# Interface mutations in an antibody Fv modeled against a cupin protein

The target was a cupin domain-containing protein from Oscillatoriaceae, of which the sequence used may represent one domain. The site spanned several strands and adjoining loops, with a mixture of charged, polar, aromatic and proline side chains.

Target sequence: MNKSKINLGLEELKKEWEQKGFKCEIYQTNSVESWSNPGHKTDEFIILIEGEMEIYFQGQTYYPPIGEIFKIPAKVPHKTRYGNSTCLYWIYAFDWQWNEDGVGIEEGKIRSPKVKSGASHICKKVP

Starting Fv: VH: QVQLQESGPGLVKPSETLSLTCTVSGFSIISYVLHWVRQAPGKGLEWLGVIFFGINTYYNTPFTSRLTISVDTSKNQFSLKLSSVTAADTAVYYCAREASDYFDHWGQGTLVTVSS VL: EIVLTQSPDFQSVTPKEKVTITCRASQSVKGILHWYQQKPDQSPKLLIKHANRLVSGIPSRFSGSGSGTDFTLTINSLEAEDAATYYCQQYYDLIATFGQGTKLEIK

Computed backbone of the complex, before any changes:
């Protein structure tokens, strides 16, 4: 998927979601990444663009297909895993601090030494 | 400093309930995913079960009818109860902390012997 | 259930040799495969996370590789203190399993 189409998709999401108080960003990986969170106060939505992801909560493991919006409900403990070279739209309305191992420890600025937030980043596999 | 320490009786009679407590320091049990693992003498590691952020528990299939993991948040402790024990349950029992999907800190382990 | 089979079960090794331990999964665990070292009468110690990421403080002679079903732990230039049992562990489907272990002894 080329850079222009990914950026257009993000701008469309921003029109719908920012008026509802959600941030919309591109998140991408260059290695397998894992995250856990004891439950953030607002809903979270993810749309996979490329690669693969696994999402676990409430006793179930989910493998959302590319292009399908997936909801992680507010206040639910969860884990997420992203494959090598994964790219997605991330729609969220919380600030959490993650430690070096990707474990959410408390509300705070979104920051991880393992993962770079890149709203302007292009997915690495786009030709 | 992150620490986990198992405690409980070292000897349990067959058919009784094995009960162990893991006391943690340097972190809160409600902020982490915590596990129990055991190791029979001379054998490998066997995963028993997990508690997610002090709330949700999941047990390895052979133990679903006998195993309970619980928490005491005021003492920063989580516990293991394994009912109806036999000699096959003789093992060193470890508590461990998960950092997303690997176990980064382990307790020292405590030997529990099931014997008449 | 995902079964992890390690090879070899046991190896007697000479210091400064290169040692290779394998772990084969019965189905894909992708990159969610970790390696632990356990010395006698001690708890396990994490060496490598996510197949190939060395844990801070672990000597650089340890390395990991692989994906999917086939994984390798390598010790370049073995030292006497590396005599231990090594376990692979997967956690792909939220039920963790361990390999049966590989014991290394010094000749």
């Amino acid at each position: 998927m080329n850079k222009s189409k990914i950026n257009l998709g993000l701008e469309e999401l921003k029109k719908e979601w920012e008026q509802k108080g959600f941030k919309c960003e591109i998140y991408q990986t260059n290695s397998v990444e894992s995250w856990s969170n004891p439950g953030h106060k607002t809903d979270e939505f993810i749309i996979l663009i490329e690669g693969e992801m696994e999402i676990y909560f409430q006793g179930q493991t989910y493998y959302p297909p590319i292009g399908e919006i997936f909801k992680i409900p507010a206040k639910v403990p969860h884990k997420t895993r992203y494959g090598n070279s994964t790219c997605l739209y991330w729609i969220y309305a919380f600030d959490w601090q993650w430690n070096e191992d990707g474990v959410g420890i408390e509300e705070g600025k979104i920051r991880s030494p393992k993962v770079k937030s890149g709203a302007s980043h292009i997915c690495k596999k786009v030709p | 400093q992150v620490q986990l320490q198992e405690s409980g009786p070292g000897l349990v009679k067959p058919s009784e309930t094995l009960s162990l407590t893991c006391t943690v320091s340097g972190f809160s049990i409600i902020s982490y995913v915590l596990h129990w693992v055991r190791q029979a003498p001379g054998k490998g590691l066997e995963w028993l079960g997990v508690i997610f952020f002090g709330i949700n528990t999941y047990y390895n299939t052979p133990f679903t009818s006998r195993l309970t993991i619980s928490v005491d948040t005021s003492k920063n402790q989580f516990s293991l109860k394994l009912s109806s024990v036999t000699a096959a349950d003789t093992a060193v029992y470890y508590c461990a902390r998960e950092a997303s999907d690997y176990f980064d800190h382990w307790g020292q382990g405590t030997l529990v012997t099931v014997s008449s | 259930e995902i079964v992890l089979t390690q090879s070899p079960d046991f190896q007697s090794v000479t210091p400064k040799e290169k040692v290779t331990i394998t772990c084969r999964a019965s189905q894909s665990v992708k990159g969610i495969l970790h390696w632990y070292q356990q010395k006698p009468d001690q708890s396990p110690k994490l060496l490598i996370k996510h197949a190939n990421r060395l844990v801070s403080g672990i000597p650089s002679r340890f390395s990991g590789s692989g994906s999917g079903t086939d994984f390798t732990l390598t010790i370049n230039s073995l030292e006497a203190e590396d005599a231990a049992t090594y376990y692979c562990q997967q956690y792909y489907d939220l039920i963790a399993t361990f390999g049966q272990g590989t014991k290394l002894e010094i000749k």

All structures and binding effects were computed, and none was tested experimentally. Residues were numbered sequentially along each chain rather than by an antibody scheme, with those of the binder labeled heavy or light. Each mutant was built from and compared with the reference, meaning the best design up to that point, initially the starting Fv.

## 1. Light Ile32Trp

Light Ile32Trp, in CDR-L1, ranked worse than the reference. The isoleucine had rested against target Arg81. The mutant could not be placed reliably on the target, so crowding by the larger indole ring was only a possible explanation.

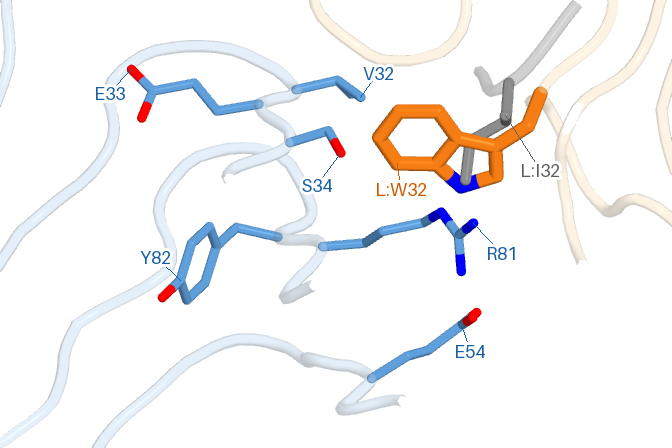
Light Ile32Trp is shown near target Ser34, Glu54 and Arg81, with the old side chain gray, the new one orange and target residues blue. Only one of the repeated predictions is pictured each time, with dashes for its possible hydrogen bonds; the description keeps to bonds found in a majority of the models.

## 2. Heavy Phe53Ile

In CDR-H2, heavy Phe53Ile was predicted to impair binding. The phenyl ring had covered target Ser36, Asn37, Pro38 and Pro77, whereas the isoleucine's contacts remained uncertain. Aromatic rings stack well against proline, which suggested that hydrophobicity alone was insufficient here.

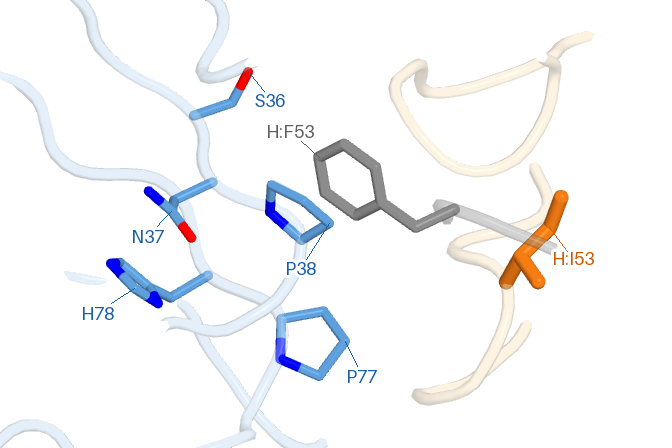
Heavy Phe53Ile is overlaid on the reference pose beside target Ser36, Asn37, Pro38 and Pro77.

## 3. Heavy Ile55Gly

Predicted affinity fell with heavy Ile55Gly. This CDR-H2 isoleucine had touched target Pro77. Glycine removed the side chain and may have loosened the loop, although no dependable model of the complex was obtained.

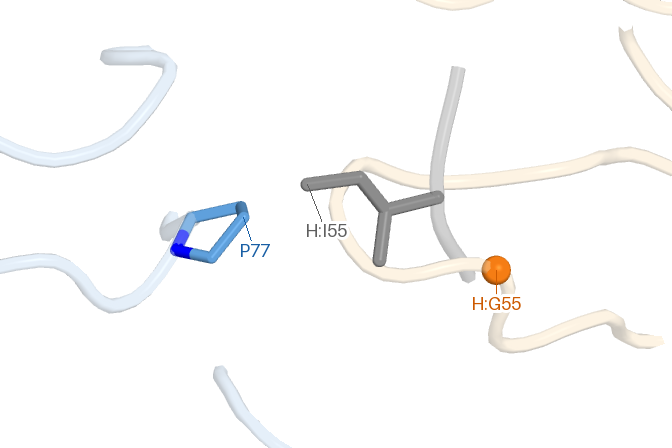
Heavy Ile55Gly is superimposed on the reference pose next to target Pro77.

## 4. Heavy Phe53Gly

The heavy Phe53Gly mutant was predicted to bind worse. Its position on the target was unresolved, but glycine offered nothing to replace the ring against target Pro38 and Pro77, making lost packing a likely cause.

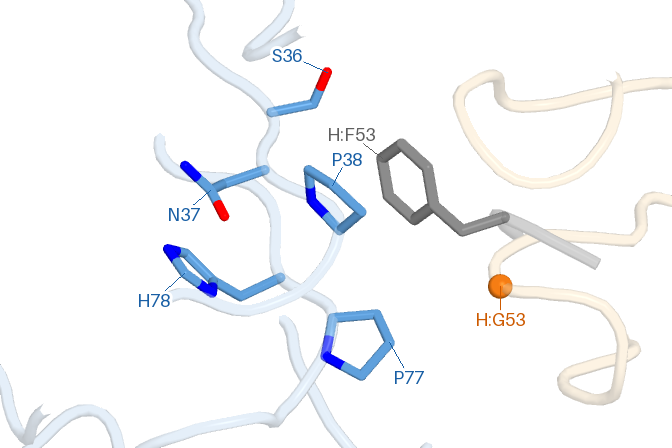
Heavy Phe53Gly is drawn on the reference pose with target Ser36, Asn37, Pro38 and Pro77.

## 5. Light Leu94Val

Light Leu94Val, in CDR-L3, ranked below the reference. The leucine had lain against target Tyr56 and Lys79. The shorter, beta-branched valine may have failed to reach them, but the model was too uncertain to show this.

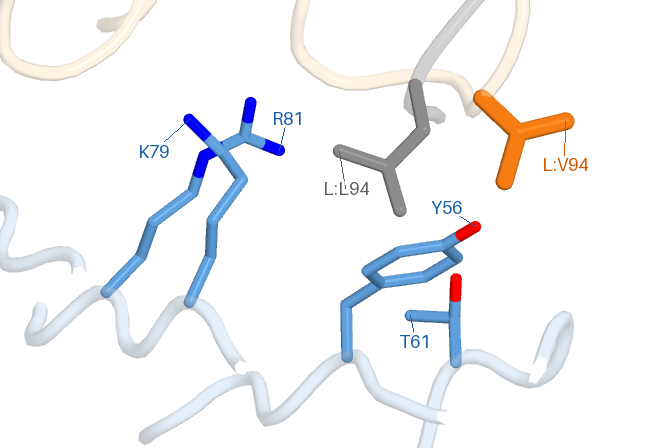
Light Leu94Val is overlaid on the reference pose near target Tyr56, Lys79 and Arg81.

## 6. Light Arg53Ala

Light Arg53Ala lowered predicted affinity. The CDR-L2 arginine had formed a salt bridge with target Glu33 and hydrogen bonds to target Ser31 and the Val32 backbone. No reliable bound arrangement emerged, and a methyl side chain could supply none of these interactions.

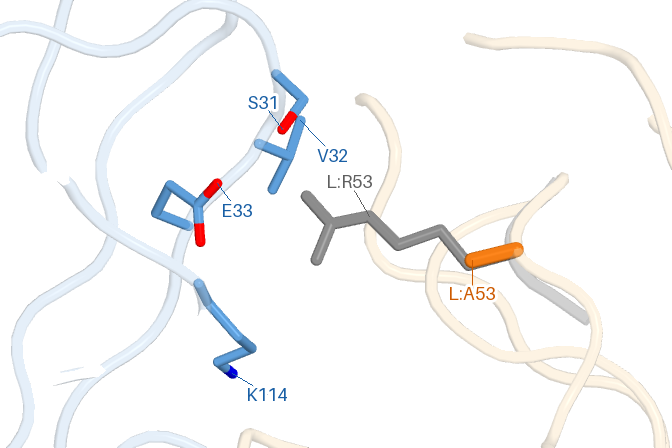
Light Arg53Ala is placed on the reference pose beside target Ser31, Val32 and Glu33.

## 7. Heavy Asp101Glu

In CDR-H3, heavy Asp101Glu was predicted to impair binding. The aspartate had hydrogen-bonded to target Ser34 and paired with target Arg81. Because glutamate preserved the charge, its extra length was the probable liability, though its contacts could not be assigned.

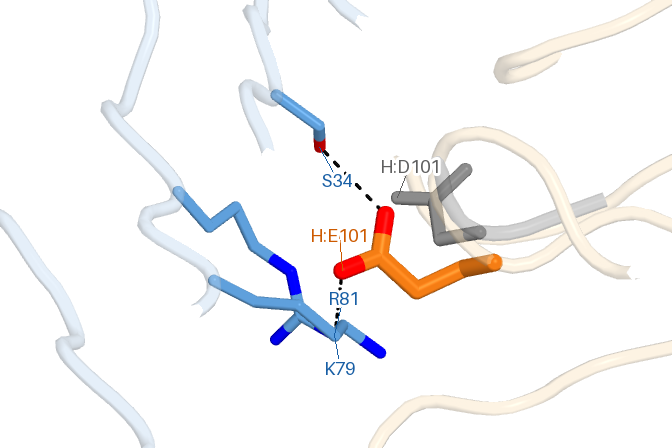
Heavy Asp101Glu is shown with target Ser34, Lys79 and Arg81.

## 8. Light Lys49His and light Tyr91Arg

Together, light Lys49His and light Tyr91Arg ranked worse. The framework lysine had formed a salt bridge with target Asp101, and the backbone of the CDR-L3 tyrosine had hydrogen-bonded to target Arg81. A mostly neutral histidine could have weakened the bridge, while the new arginine could have been repelled by target Lys79 and Arg81. The pose was uncertain, and neither mutation was tested alone.

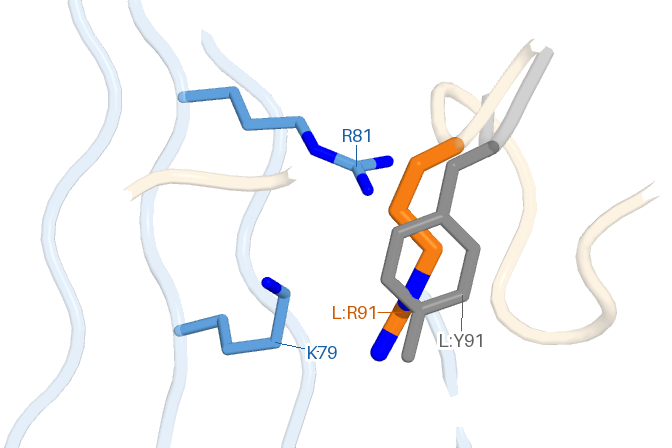
Light Tyr91Arg is superimposed on the reference pose near target Lys79 and Arg81.

## 9. Heavy Phe53Asn

Predicted affinity fell with heavy Phe53Asn. The complex was not modeled with confidence, but the small polar amide presumably covered target Pro38 and Pro77 less well than the ring had. This reading agreed with the isoleucine and glycine results.

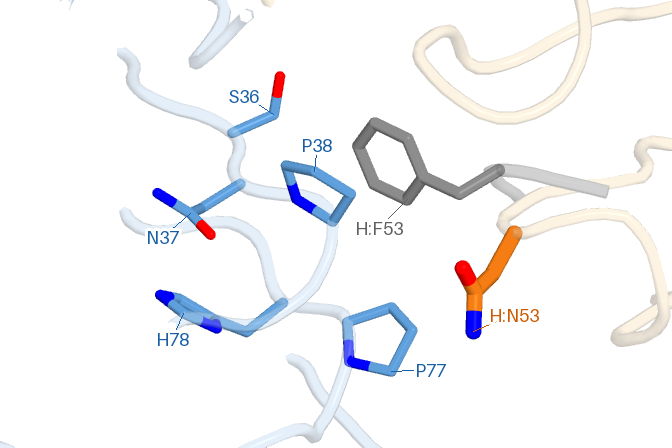
Heavy Phe53Asn is overlaid on the reference pose beside target Ser36, Asn37, Pro38 and Pro77.

## 10. Light Arg53Gln

The light Arg53Gln mutant was predicted to bind worse. Glutamine retained hydrogen-bonding groups but lacked arginine's reach and its charge pairing with target Glu33. Alanine shared these deficits, suggesting that they mattered, although neither mutant gave a trustworthy pose.

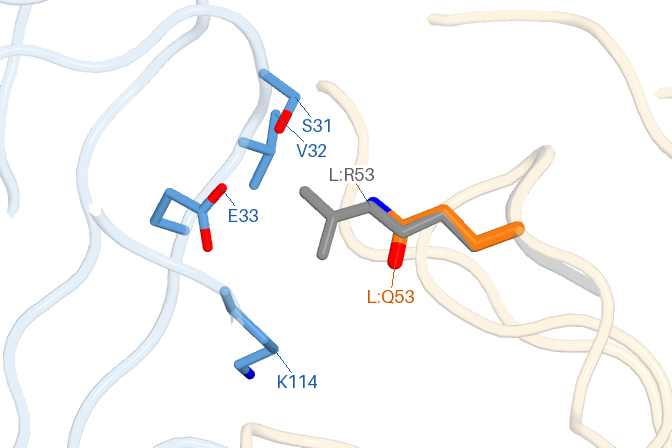
Light Arg53Gln is drawn on the reference pose with target Ser31, Val32 and Glu33.

## 11. Light Leu94His

Light Leu94His ranked far better and replaced the starting Fv as the reference. Leucine had only packed against target Tyr56 and Lys79. Histidine kept the contact with target Tyr56 and added hydrogen bonds to target Glu54 and Arg81. A polar ring apparently suited this partly aromatic, partly charged surface better than leucine or valine, whose side chains cannot form such bonds.

Elsewhere, heavy Ser31 gained a hydrogen bond to the target Ile105 backbone, while heavy Ser100 and heavy Asp101 settled against target Trp35 and Ser34, respectively.

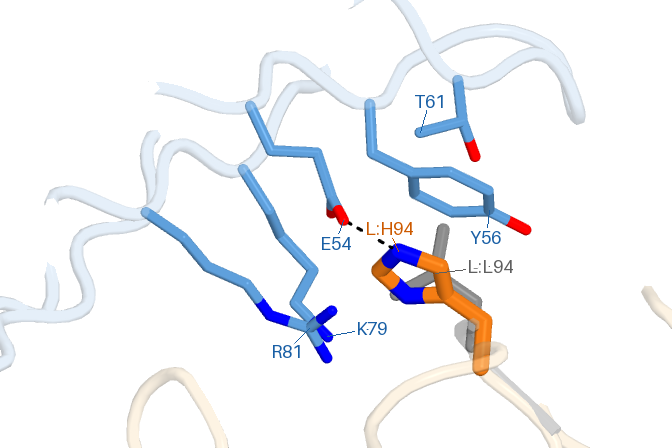
Light Leu94His is shown among target Glu54, Tyr56, Lys79 and Arg81.

## 12. Heavy Tyr102Asn and light Lys30Asn

Combining heavy Tyr102Asn with light Lys30Asn was predicted to impair binding. The CDR-H3 tyrosine had packed against and hydrogen-bonded to target Asp101, and the CDR-L1 lysine had formed a salt bridge with target Glu52. Neither of the shorter asparagines maintained a target contact. Heavy Tyr32 picked up interactions with target Asp101, apparently without compensating fully. The cost could not be divided between the mutations, and both were dropped.

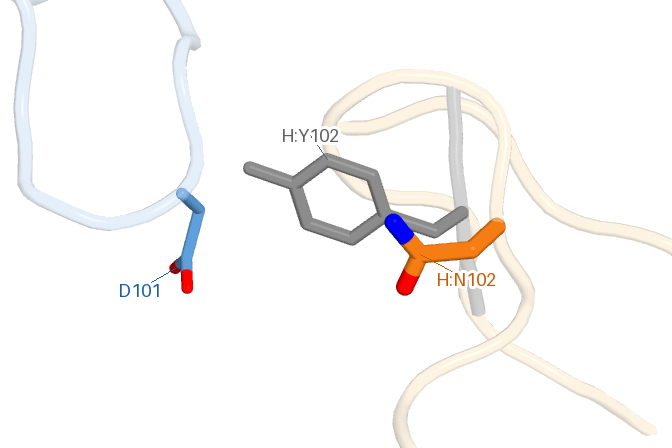
Heavy Tyr102Asn is shown beside target Asp101.

## 13. Heavy Ala99His

Predicted affinity fell sharply with heavy Ala99His, in CDR-H3. Like alanine, histidine touched target Asp101, and it added a hydrogen bond to that residue's backbone. However, neighboring heavy Ser100 lost its own bond to that backbone and its packing against target Trp35, and heavy Ser31 lost its bond to target Ile105. The added bulk probably disturbed the seating of the loop, and alanine was retained.

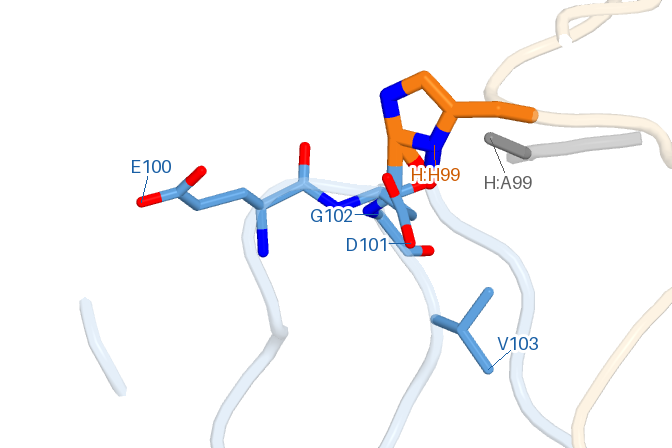
Heavy Ala99His is shown with target Glu100, Asp101, Gly102 and Val103.

## 14. Heavy Tyr58Gln and light Gly31Gln

The mutant carrying heavy Tyr58Gln and light Gly31Gln was predicted to bind better, and both mutations entered the reference. In CDR-H2, the tyrosine had rested on target Gly59 and hydrogen-bonded to its backbone, whereas glutamine bonded to target Tyr56. In CDR-L1, glycine had made no persistent contact, and the new glutamine reached target Val32. The redirected hydrogen bond, the added packing or both could have accounted for the gain.

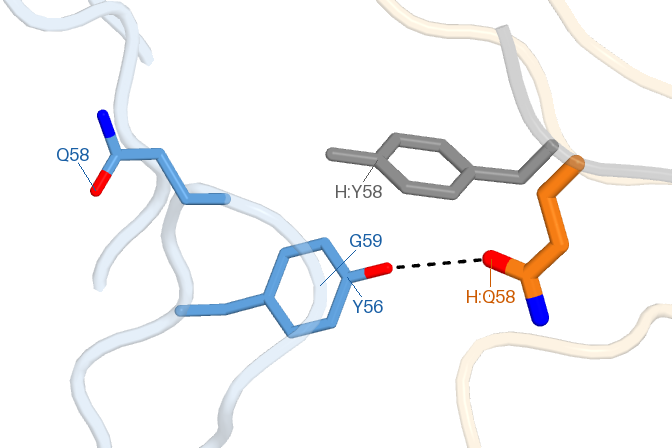
Heavy Tyr58Gln is shown near target Tyr56, Gln58 and Gly59.

## 15. Heavy Phe53Asn in the updated reference

Repeated in this background, heavy Phe53Asn ranked far worse and was not kept. Asparagine still touched target Pro38 and Pro77 and hydrogen-bonded to the backbone of the former, but it lost the ring's contacts with target Ser36 and Asn37. CDR-H3 contacts also shifted, with heavy Ser100 losing its interactions with target Trp35 and Lys79. The new hydrogen bond appeared to be a poor substitute for broad aromatic packing.

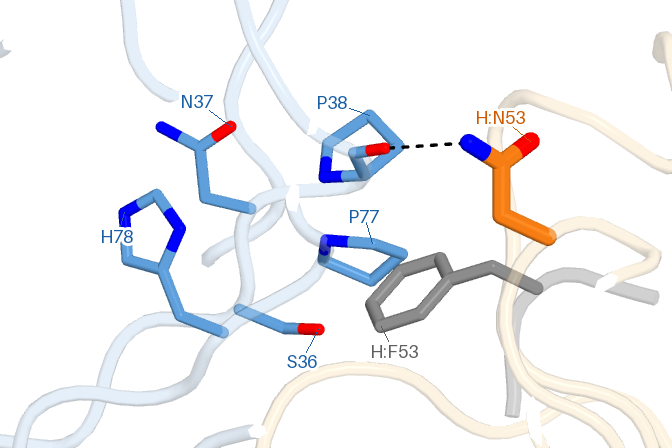
Heavy Phe53Asn is shown with target Ser36, Asn37, Pro38 and Pro77.

## 16. Heavy Phe52Glu

Predicted affinity rose with heavy Phe52Glu, which was carried forward. The CDR-H2 phenylalanine had lain against target Tyr56. Glutamate preserved that packing and added a hydrogen bond to the tyrosine, a plausible source of the gain because carboxylates are good acceptors. Light Tyr91 also acquired a hydrogen bond to target Lys79. In exchange, target Lys79 lost its bond to the heavy Ser100 backbone and its salt bridge with heavy Asp101, and light His50 lost a bond to target Ser34.

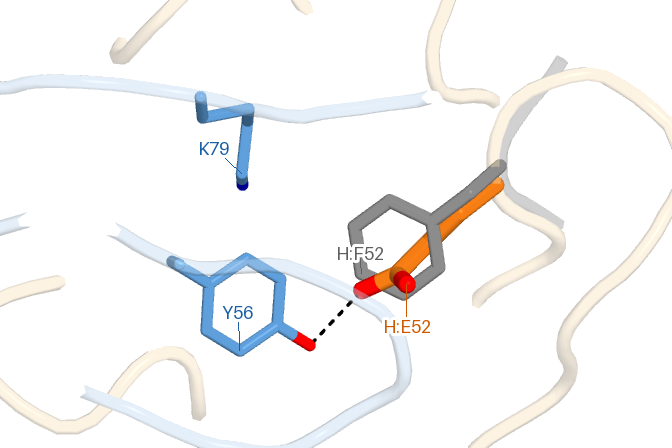
Heavy Phe52Glu is shown beside target Tyr56 and Lys79.

## Final design and interface preferences

The best design overall was mutant 16, which combined heavy Phe52Glu and Tyr58Gln with light Gly31Gln and Leu94His. It ranked far better than the starting Fv, and its interface was predicted with confidence.

Final Fv: VH: QVQLQESGPGLVKPSETLSLTCTVSGFSIISYVLHWVRQAPGKGLEWLGVIEFGINTQYNTPFTSRLTISVDTSKNQFSLKLSSVTAADTAVYYCAREASDYFDHWGQGTLVTVSS VL: EIVLTQSPDFQSVTPKEKVTITCRASQSVKQILHWYQQKPDQSPKLLIKHANRLVSGIPSRFSGSGSGTDFTLTINSLEAEDAATYYCQQYYDHIATFGQGTKLEIK

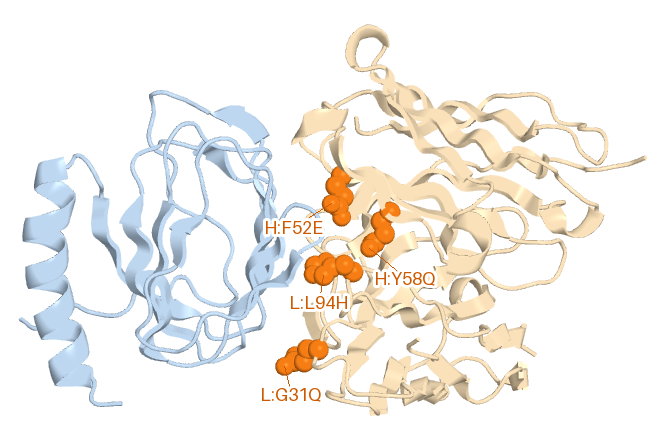
The whole final complex is shown with the target pale blue, the binder pale orange and side chains differing from the start as orange spheres.

The predictions favored polar partners around target Tyr56: histidine at light 94, which also bonded to target Glu54, and glutamate at heavy 52. Glutamines at heavy 58 and light 31 were supported only as a pair. Nonpolar packing was preferred elsewhere, with phenylalanine at heavy 53 against target Pro38 and Pro77, isoleucine at heavy 55 and light 32, and a small alanine at heavy 99.

They also favored complementary charges of suitable reach, namely light Arg53 opposite target Glu33 and heavy Asp101 opposite target Arg81. Light Lys30, light Lys49 and heavy Tyr102 engaged acidic target residues, although the case for keeping them came only from double mutants. Changes to avoid, by these predictions, included removing the ring at heavy 53, adding bulk at heavy 99 or light 32, neutralizing light Arg53 and lengthening heavy Asp101. Among single mutants, a new hydrogen bond accompanied a better ranking around target Tyr56, but did not offset lost packing when introduced at heavy 53 or heavy 99.